# Reading a minibinder interface on a VapC toxin

The target is a type II toxin-antitoxin system VapC family toxin from Cyanophyceae, possibly one domain of it: MRVISTADLMEEAVNIALAYGISAYNASYVALSQQVGATLLTLDEKLVRAVAATSYNVRSFNDFTILPLPSV

The starting design is a 90-residue minibinder: MSVALKFQKSLADAAKESGGDKEKFVDSAEDALDDLKEAVEEVKDEDDDYSRYLKALYKFAKLLLKDFKDGKDGLTPYEVAEYLGVIFFP

Here is the predicted structure of the unmutated complex.
């Protein structure tokens, strides 16, 4: 993974934050995950919902944890 | 010293001088943003990697500081300064 262009990262993060109404801090991690081709795992369910209809690969940490089961 | 590096140092200094006080940090960080904005204005009509980087840094840092003022992320002044230093100047 070469050095990610920080300009690309920051520009995408601003666009994500404004488009989906999430903080710049969270948007930077969403952008980074996309640029490195990784899944962003988070406990922030609002973040997951905010980008659920997009191509950004953000998933709830609860999809992978052993907790008392609600229905799926 | 590059403009971006001066900005990062100013944020680190602002966090240290604030002693964790949100208002003191914000006041000093906004001064640093104003200095960065002036540097961006000097190169805003150029179409090269440096000018693009400074514009992106300014827009992102401005939004991050606004979120901090609004309390969106629960970060401390130290965490804000460290995040911008670590993420963008490894």
């Amino acid at each position: 993974m070469r050095v990610i262009s920080t300009a690309d990262l920051m520009e995408e993060a601003v666009n994500i934050a404004l488009a989906y109404g999430i903080s710049a801090y969270n948007a930077s991690y969403v952008a980074l995950s996309q640029q490195v081709g990784a899944t962003l795992l988070t406990l922030d369910e609002k973040l997951v919902r905010a980008v659920a209809a997009t191509s950004y690969n953000v998933r709830s940490f609860n999809d992978f944890t052993i907790l008392p089961l609600p229905s799926v | 010293m590059s403009v971006a590096l001066k900005f990062q140092k100013s944020l680190a200094d602002a966090a240290k001088e604030s002693g964790g006080d949100k208002e003191k940090f914000v006041d000093s960080a906004e001064d640093a943003l104003d200095d960065l904005k002036e540097a961006v204005e000097e190169v805003k009509d150029e179409d090269d990697d440096y000018s693009r980087y400074l514009k992106a840094l300014y827009k992102f840092a401005k939004l991050l500081l606004k979120d901090f003022k609004d309390g969106k992320d629960g970060l401390t002044p130290y965490e804000v300064a460290e995040y911008l230093g670590v993420i963008f100047f490894p």

The site comprises a target helix running from T6 to L18, a loop containing G21, I22 and S23, and a second helix carrying A24, Y25, S28 and Y29. The binder lays its helix 3 across this surface, supported by helix 4 and nearby loops.

All structures and binding outcomes here come from computer prediction, not measurement. Mutations are always in the binder, and each mutant is compared with the parent, the best design up to that point.

## Helix 3 and its neighbours

What does D67->W/Y83->I/F88->L do, spanning helix 3, helix 4 and the tail?

Prediction: Affinity is far lower, and no reliable complex emerges. In the parent, D67 hydrogen-bonds to the backbone of target A24, Y83 meets target Y25, S28 and Y29, and F88 covers target L9 and M10. Replacing a polar anchor and shrinking two aromatics could each contribute.

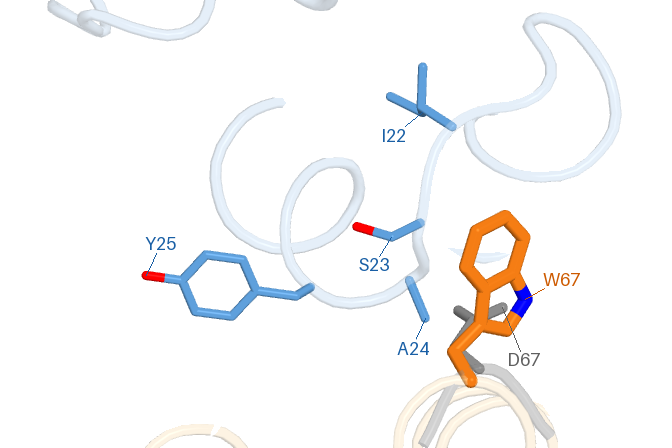
D67->W near target S23, A24 and Y25, with the old side chain gray, the new one orange and target residues blue. The close-ups each come from a single predicted structure, whose polar contacts are dashed; some don't hold up in repeat predictions, and the text doesn't count them.

How does E23->K/V43->L/R52->K/Y53->F compare?

Prediction: It scores level with the parent, which stays. Positions 23 and 43, in helix 2, make no lasting target contact. K52 loses arginine's salt bridges to target D8 and E11, while F53 keeps target M10 and adds T6. The salt bridges may be dispensable, or their loss offset.

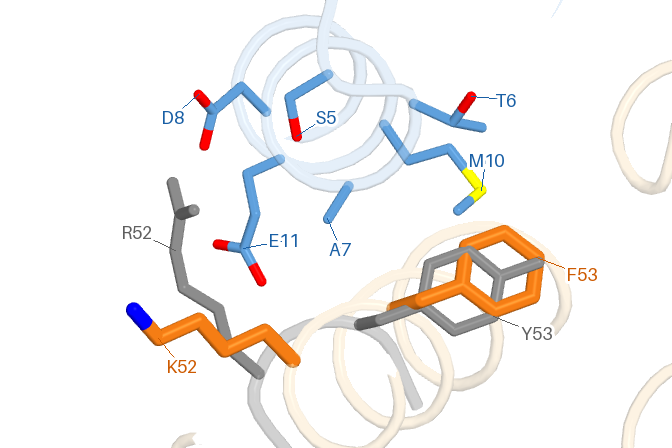
Y53->F and R52->K beside target T6, A7, D8, M10 and E11.

What follows from Y53->H/F60->I, both in helix 3?

Prediction: This is a poorer predicted binder. H53 still touches target M10. F60 spans target M10, A13, V14, A24 and S28, whereas I60 reaches only M10 and V14. The shorter side chain probably underfills the hydrophobic space between the target's helices, though H53 may share the blame.

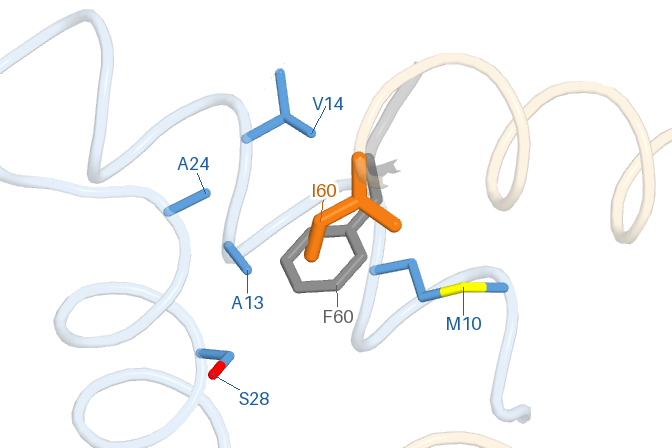
F60->I among target M10, A13, V14, A24 and S28.

Where does L64->Y/D73->F lead?

Prediction: The effect is strongly negative, leaving the binder's placement uncertain. The parent's L64, in helix 3, rests against target A24 and Y25, and loop residue D73 hydrogen-bonds to target S23. Phenylalanine cannot form that bond, and tyrosine may crowd position 64.

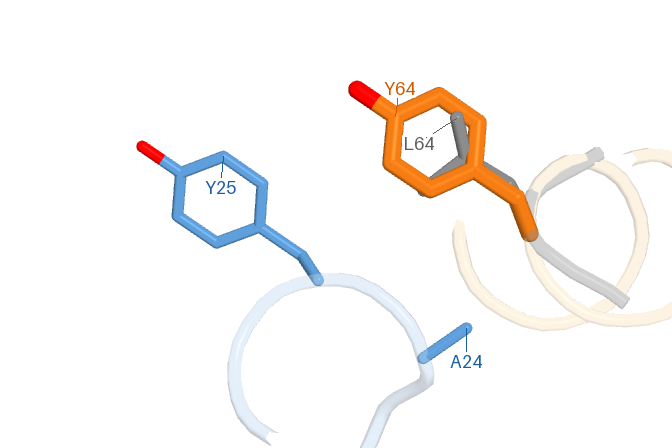
L64->Y next to target A24 and Y25.

## The aromatic contacts and nearby loops

What is the effect of L57->Y/K72->R/Y83->F/F89->P?

Prediction: Affinity is higher, and this mutant becomes the parent. In the loop, K72 only leans on target S23, whereas R72 also reaches I22 and hydrogen-bonds to the G21 backbone. F83 keeps target Y25 and Y29 without tyrosine's bond to S28. Y57 touches target M10 as leucine does, and position 89 remains without steady contact. No single mutation can be credited.

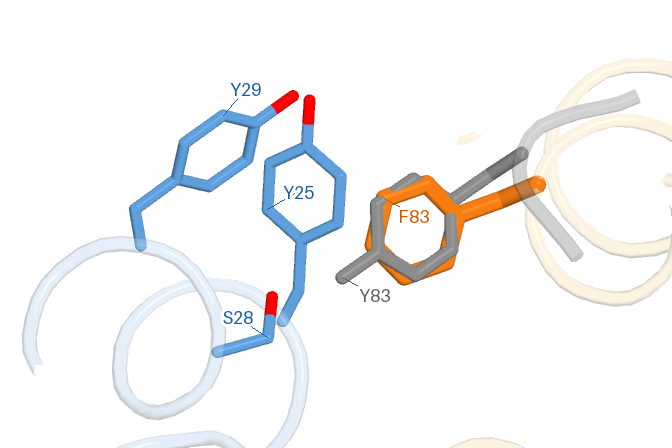
Y83->F with target Y25, S28 and Y29.

How does A56->N/F60->V/L75->I fare?

Prediction: It scores far below the parent, with no dependable docking. A56 ordinarily sits against target A7 and M10, and loop residue L75 against target Y25. Asparagine brings polar bulk to a close contact, while valine probably leaves even more of F60's space empty than isoleucine does.

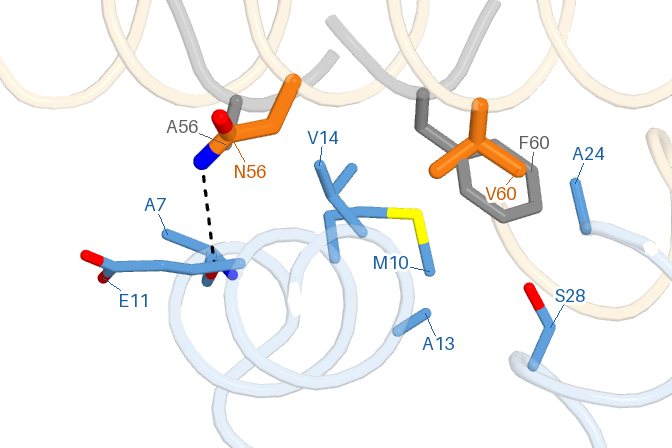
F60->V and A56->N facing target A7, M10, V14, A24 and S28.

Does L64->F/R72->A change the picture?

Prediction: The pair is predicted to be harmless, but the parent is kept. F64 preserves leucine's contacts with target A24 and Y25, so a ring can fit here. A72 gives up the bond to target G21 and only grazes S23, which suggests R72 is not essential.

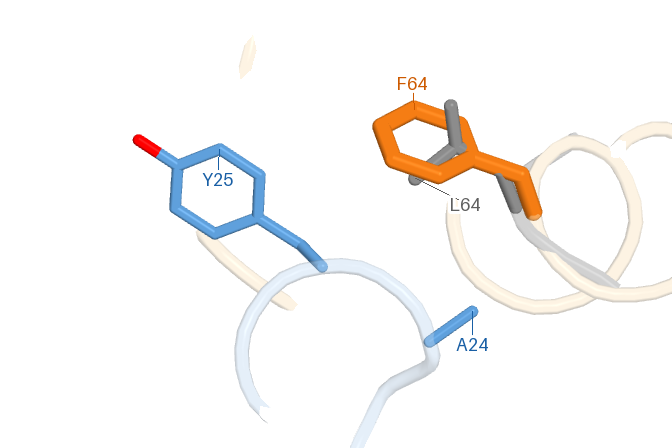
L64->F against target A24 and Y25.

What happens with F60->Y/L64->F/D67->F/P89->E?

Prediction: Affinity is lower. Y60 keeps phenylalanine's contacts and adds hydrogen bonds to target S28 and the A24 backbone. F64 keeps its partners, and E89 brushes target T6. However, F67 lies against target I22 and S23 without aspartate's backbone bond, and binder D73 loses target S23 and Y25. Disruption of this polar patch plausibly outweighs the new bonds.

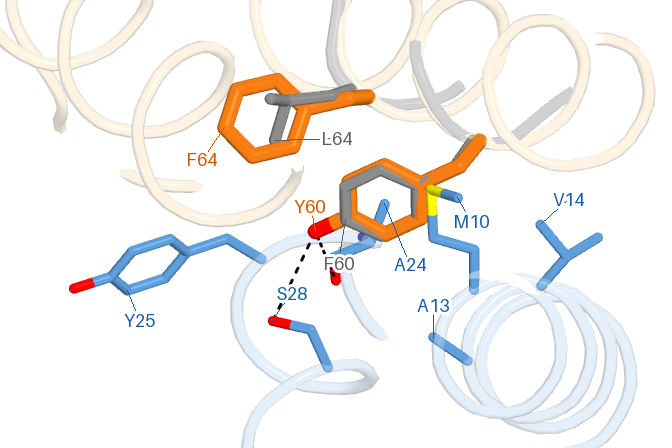
F60->Y and L64->F near target M10, V14, A24, Y25 and S28.

## Along the target's first helix

What comes of R52->T/Y53->I in helix 3?

Prediction: The effect is neutral, so the parent stands. T52 forms no salt bridge with target D8 or E11, again suggesting these are optional. I53 shifts from target M10 to A7, and binder I87 takes over from F88 in touching M10. This end of the interface appears adaptable.

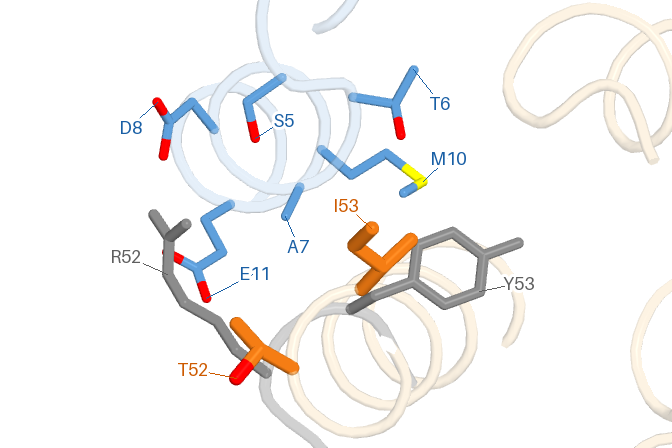
R52->T and Y53->I alongside target A7, D8, M10 and E11.

How does the helix 3 pair A56->Y/D67->T perform?

Prediction: It is a much poorer predicted binder, with no settled orientation. Tyrosine is probably too large for alanine's place against target A7 and M10. Threonine lacks the carboxylate suited to accepting a hydrogen bond from the backbone of target A24. Either change could be responsible.

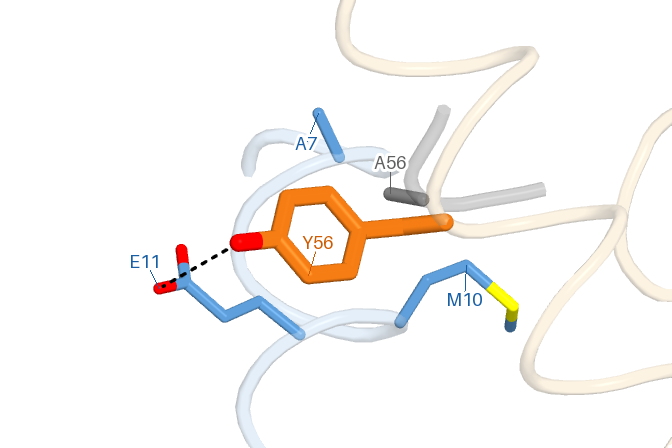
A56->Y facing target A7, M10 and E11.

What about S18->A/R52->E/L63->E/P89->F?

Prediction: Affinity falls far below the parent's, and the modelled complex is unreliable. Binder positions 18 and 89 have no regular target partner in the parent. E52 would face the acidic target D8 and E11, inviting repulsion. E63 puts a charge where leucine meets the hydrophobic target V14 and L18.

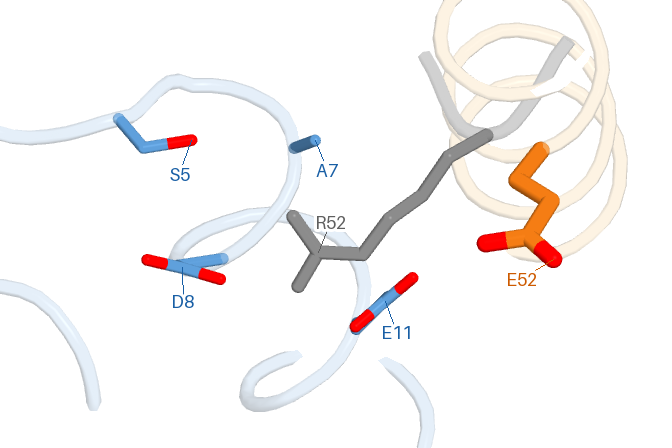
R52->E, overlaid on the parent's pose, near target A7, D8 and E11.

What does R52->K/A56->K/D67->N do to helix 3's fit?

Prediction: The set is predicted to be very harmful, and the binder finds no clear position. K52 is tolerated in an earlier mutant, so suspicion falls on the others. Lysine may not fit against target A7 and M10, and asparagine, being uncharged, may hold the target A24 backbone less well than aspartate.

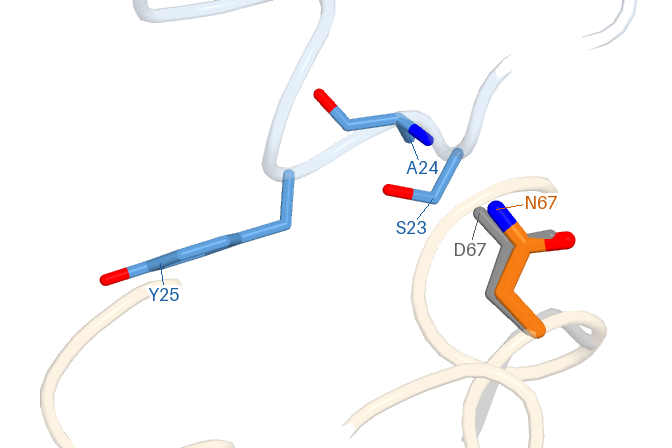
D67->N, overlaid on the parent's pose, beside target S23, A24 and Y25.

How does L63->D/I87->Y rank?

Prediction: It scores far below the parent and yields no trustworthy arrangement. An acid again replaces the leucine facing target V14 and L18, and aspartate also tends to destabilize helices. I87, in helix 4, has no steady target contact in the parent, but a bulky ring there could still interfere.

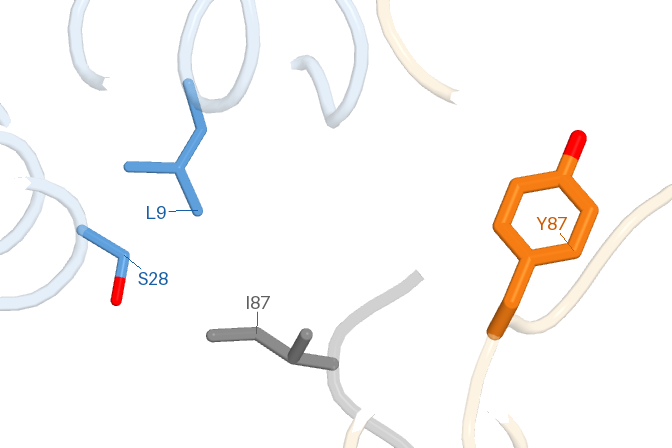
I87->Y, overlaid on the parent's pose, with target L9 and S28.

## Around the rim

What results from R52->K/D73->E?

Prediction: Affinity is essentially unchanged, and the parent remains. K52 again loses the salt bridges. E73 retains aspartate's hydrogen bond to target S23 and contact with Y25, and adds a bond to N26, while binder R72 slips off S23. The loop seems to accept either acid.

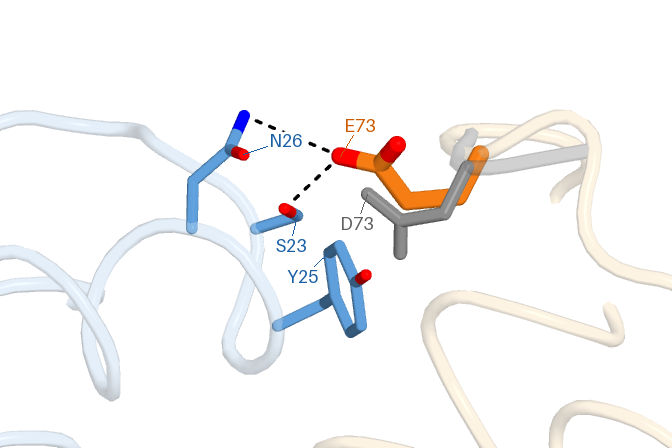
D73->E with target S23, Y25 and N26.

Where does Q8->K/E46->S/K59->R land?

Prediction: This is a better predicted binder and becomes the parent. In helix 3, K59 only skims target V14, whereas R59 rests against it, perhaps helped by arginine's longer reach. Binder positions 8, in helix 1, and 46, in a loop, have no steady target contact but could act through the fold or overall charge.

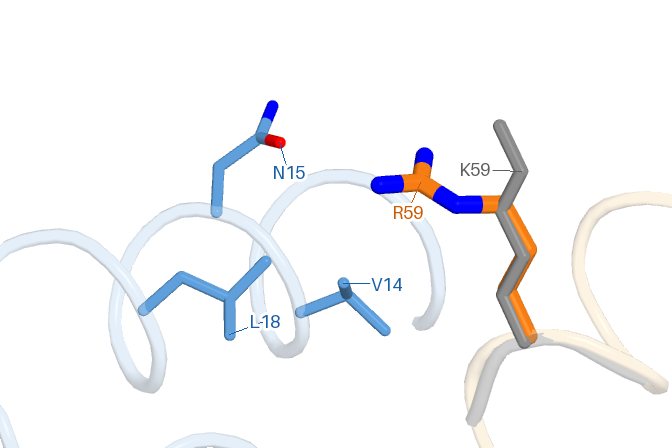
K59->R near target V14, N15 and L18.

What is the outcome of A56->S/L63->I/D73->Y/F83->R?

Prediction: The effect is strongly negative, with no convincing bound geometry. S56 adds polarity against target A7, M10 and E11, and I63 reshapes the contact with target V14, L18 and A24. Y73 removes the acid that bonds to target S23, and R83 replaces a ring lying on target Y25. Their contributions cannot be separated.

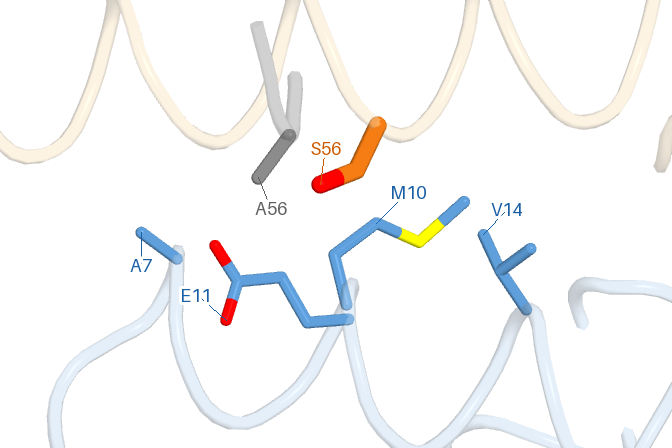
A56->S facing target A7, M10, E11 and V14.

What does L5->A/I87->N bring, in helices 1 and 4?

Prediction: Affinity is higher, so both mutations are carried forward. Neither original residue touches the target steadily, and of the replacements only N87 even grazes it, at T6. Binder P89 now meets target T6, while L63 loses target L18. A small repositioning of the tail may help, but these contacts do not fully explain the gain.

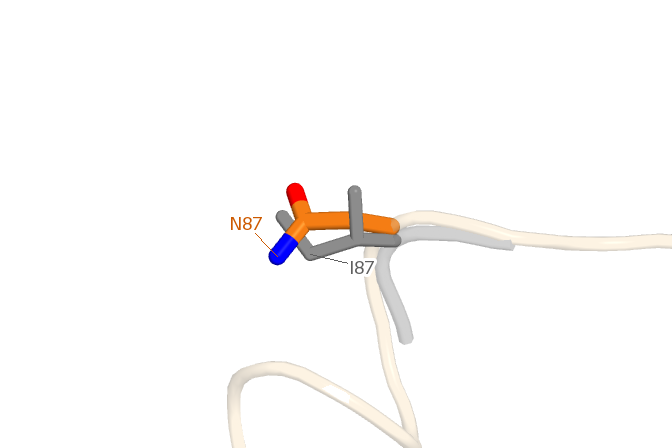
I87->N, with no target residue close enough to be drawn.

## What this target wants

That last mutant is the best overall, a far better predicted binder than the start, with a confidently modelled interface. It carries L5->A/Q8->K/E46->S/L57->Y/K59->R/K72->R/Y83->F/I87->N/F89->P.

Its sequence is: MSVAAKFKKSLADAAKESGGDKEKFVDSAEDALDDLKEAVEEVKDSDDDYSRYLKAYYRFAKLLLKDFKDGRDGLTPYEVAEFLGVNFPP

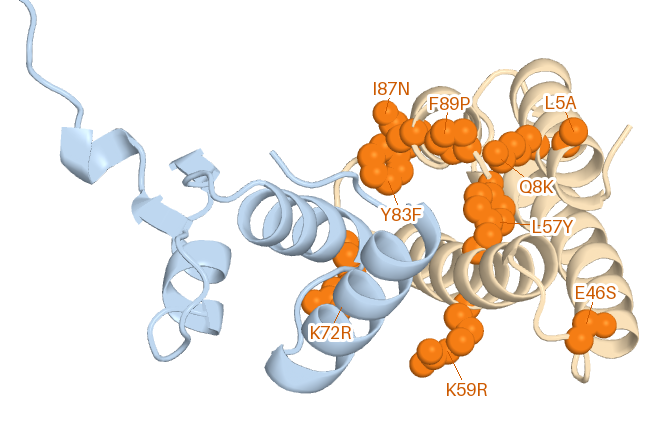
The final complex, with the target pale blue, the binder pale orange and side chains that differ from the start as orange spheres.

Every mutant combines mutations, so preferences at single positions are inferences. The predictions favor a hydrophobic centre: binder F60 spanning the target's two helices, small A56 against target A7 and M10, and leucine at 63. Target M10 is further covered by binder Y53, Y57 and F88. Target Y25 suits nonpolar partners: leucine or phenylalanine at 64, L75 and an aromatic at 83.

At the polar edge, the predictions favor binder D67 for the target A24 backbone and an acid at 73 for target S23. Binder R59 against target V14 and P89 against target T6 accompany the gains. Positions 52, 53 and 72 are more forgiving.

The changes to avoid, as predicted, are enlarging A56, shrinking F60, replacing D67, and placing acids at 52 or 63, aromatics at 73 or non-aromatic residues at 83.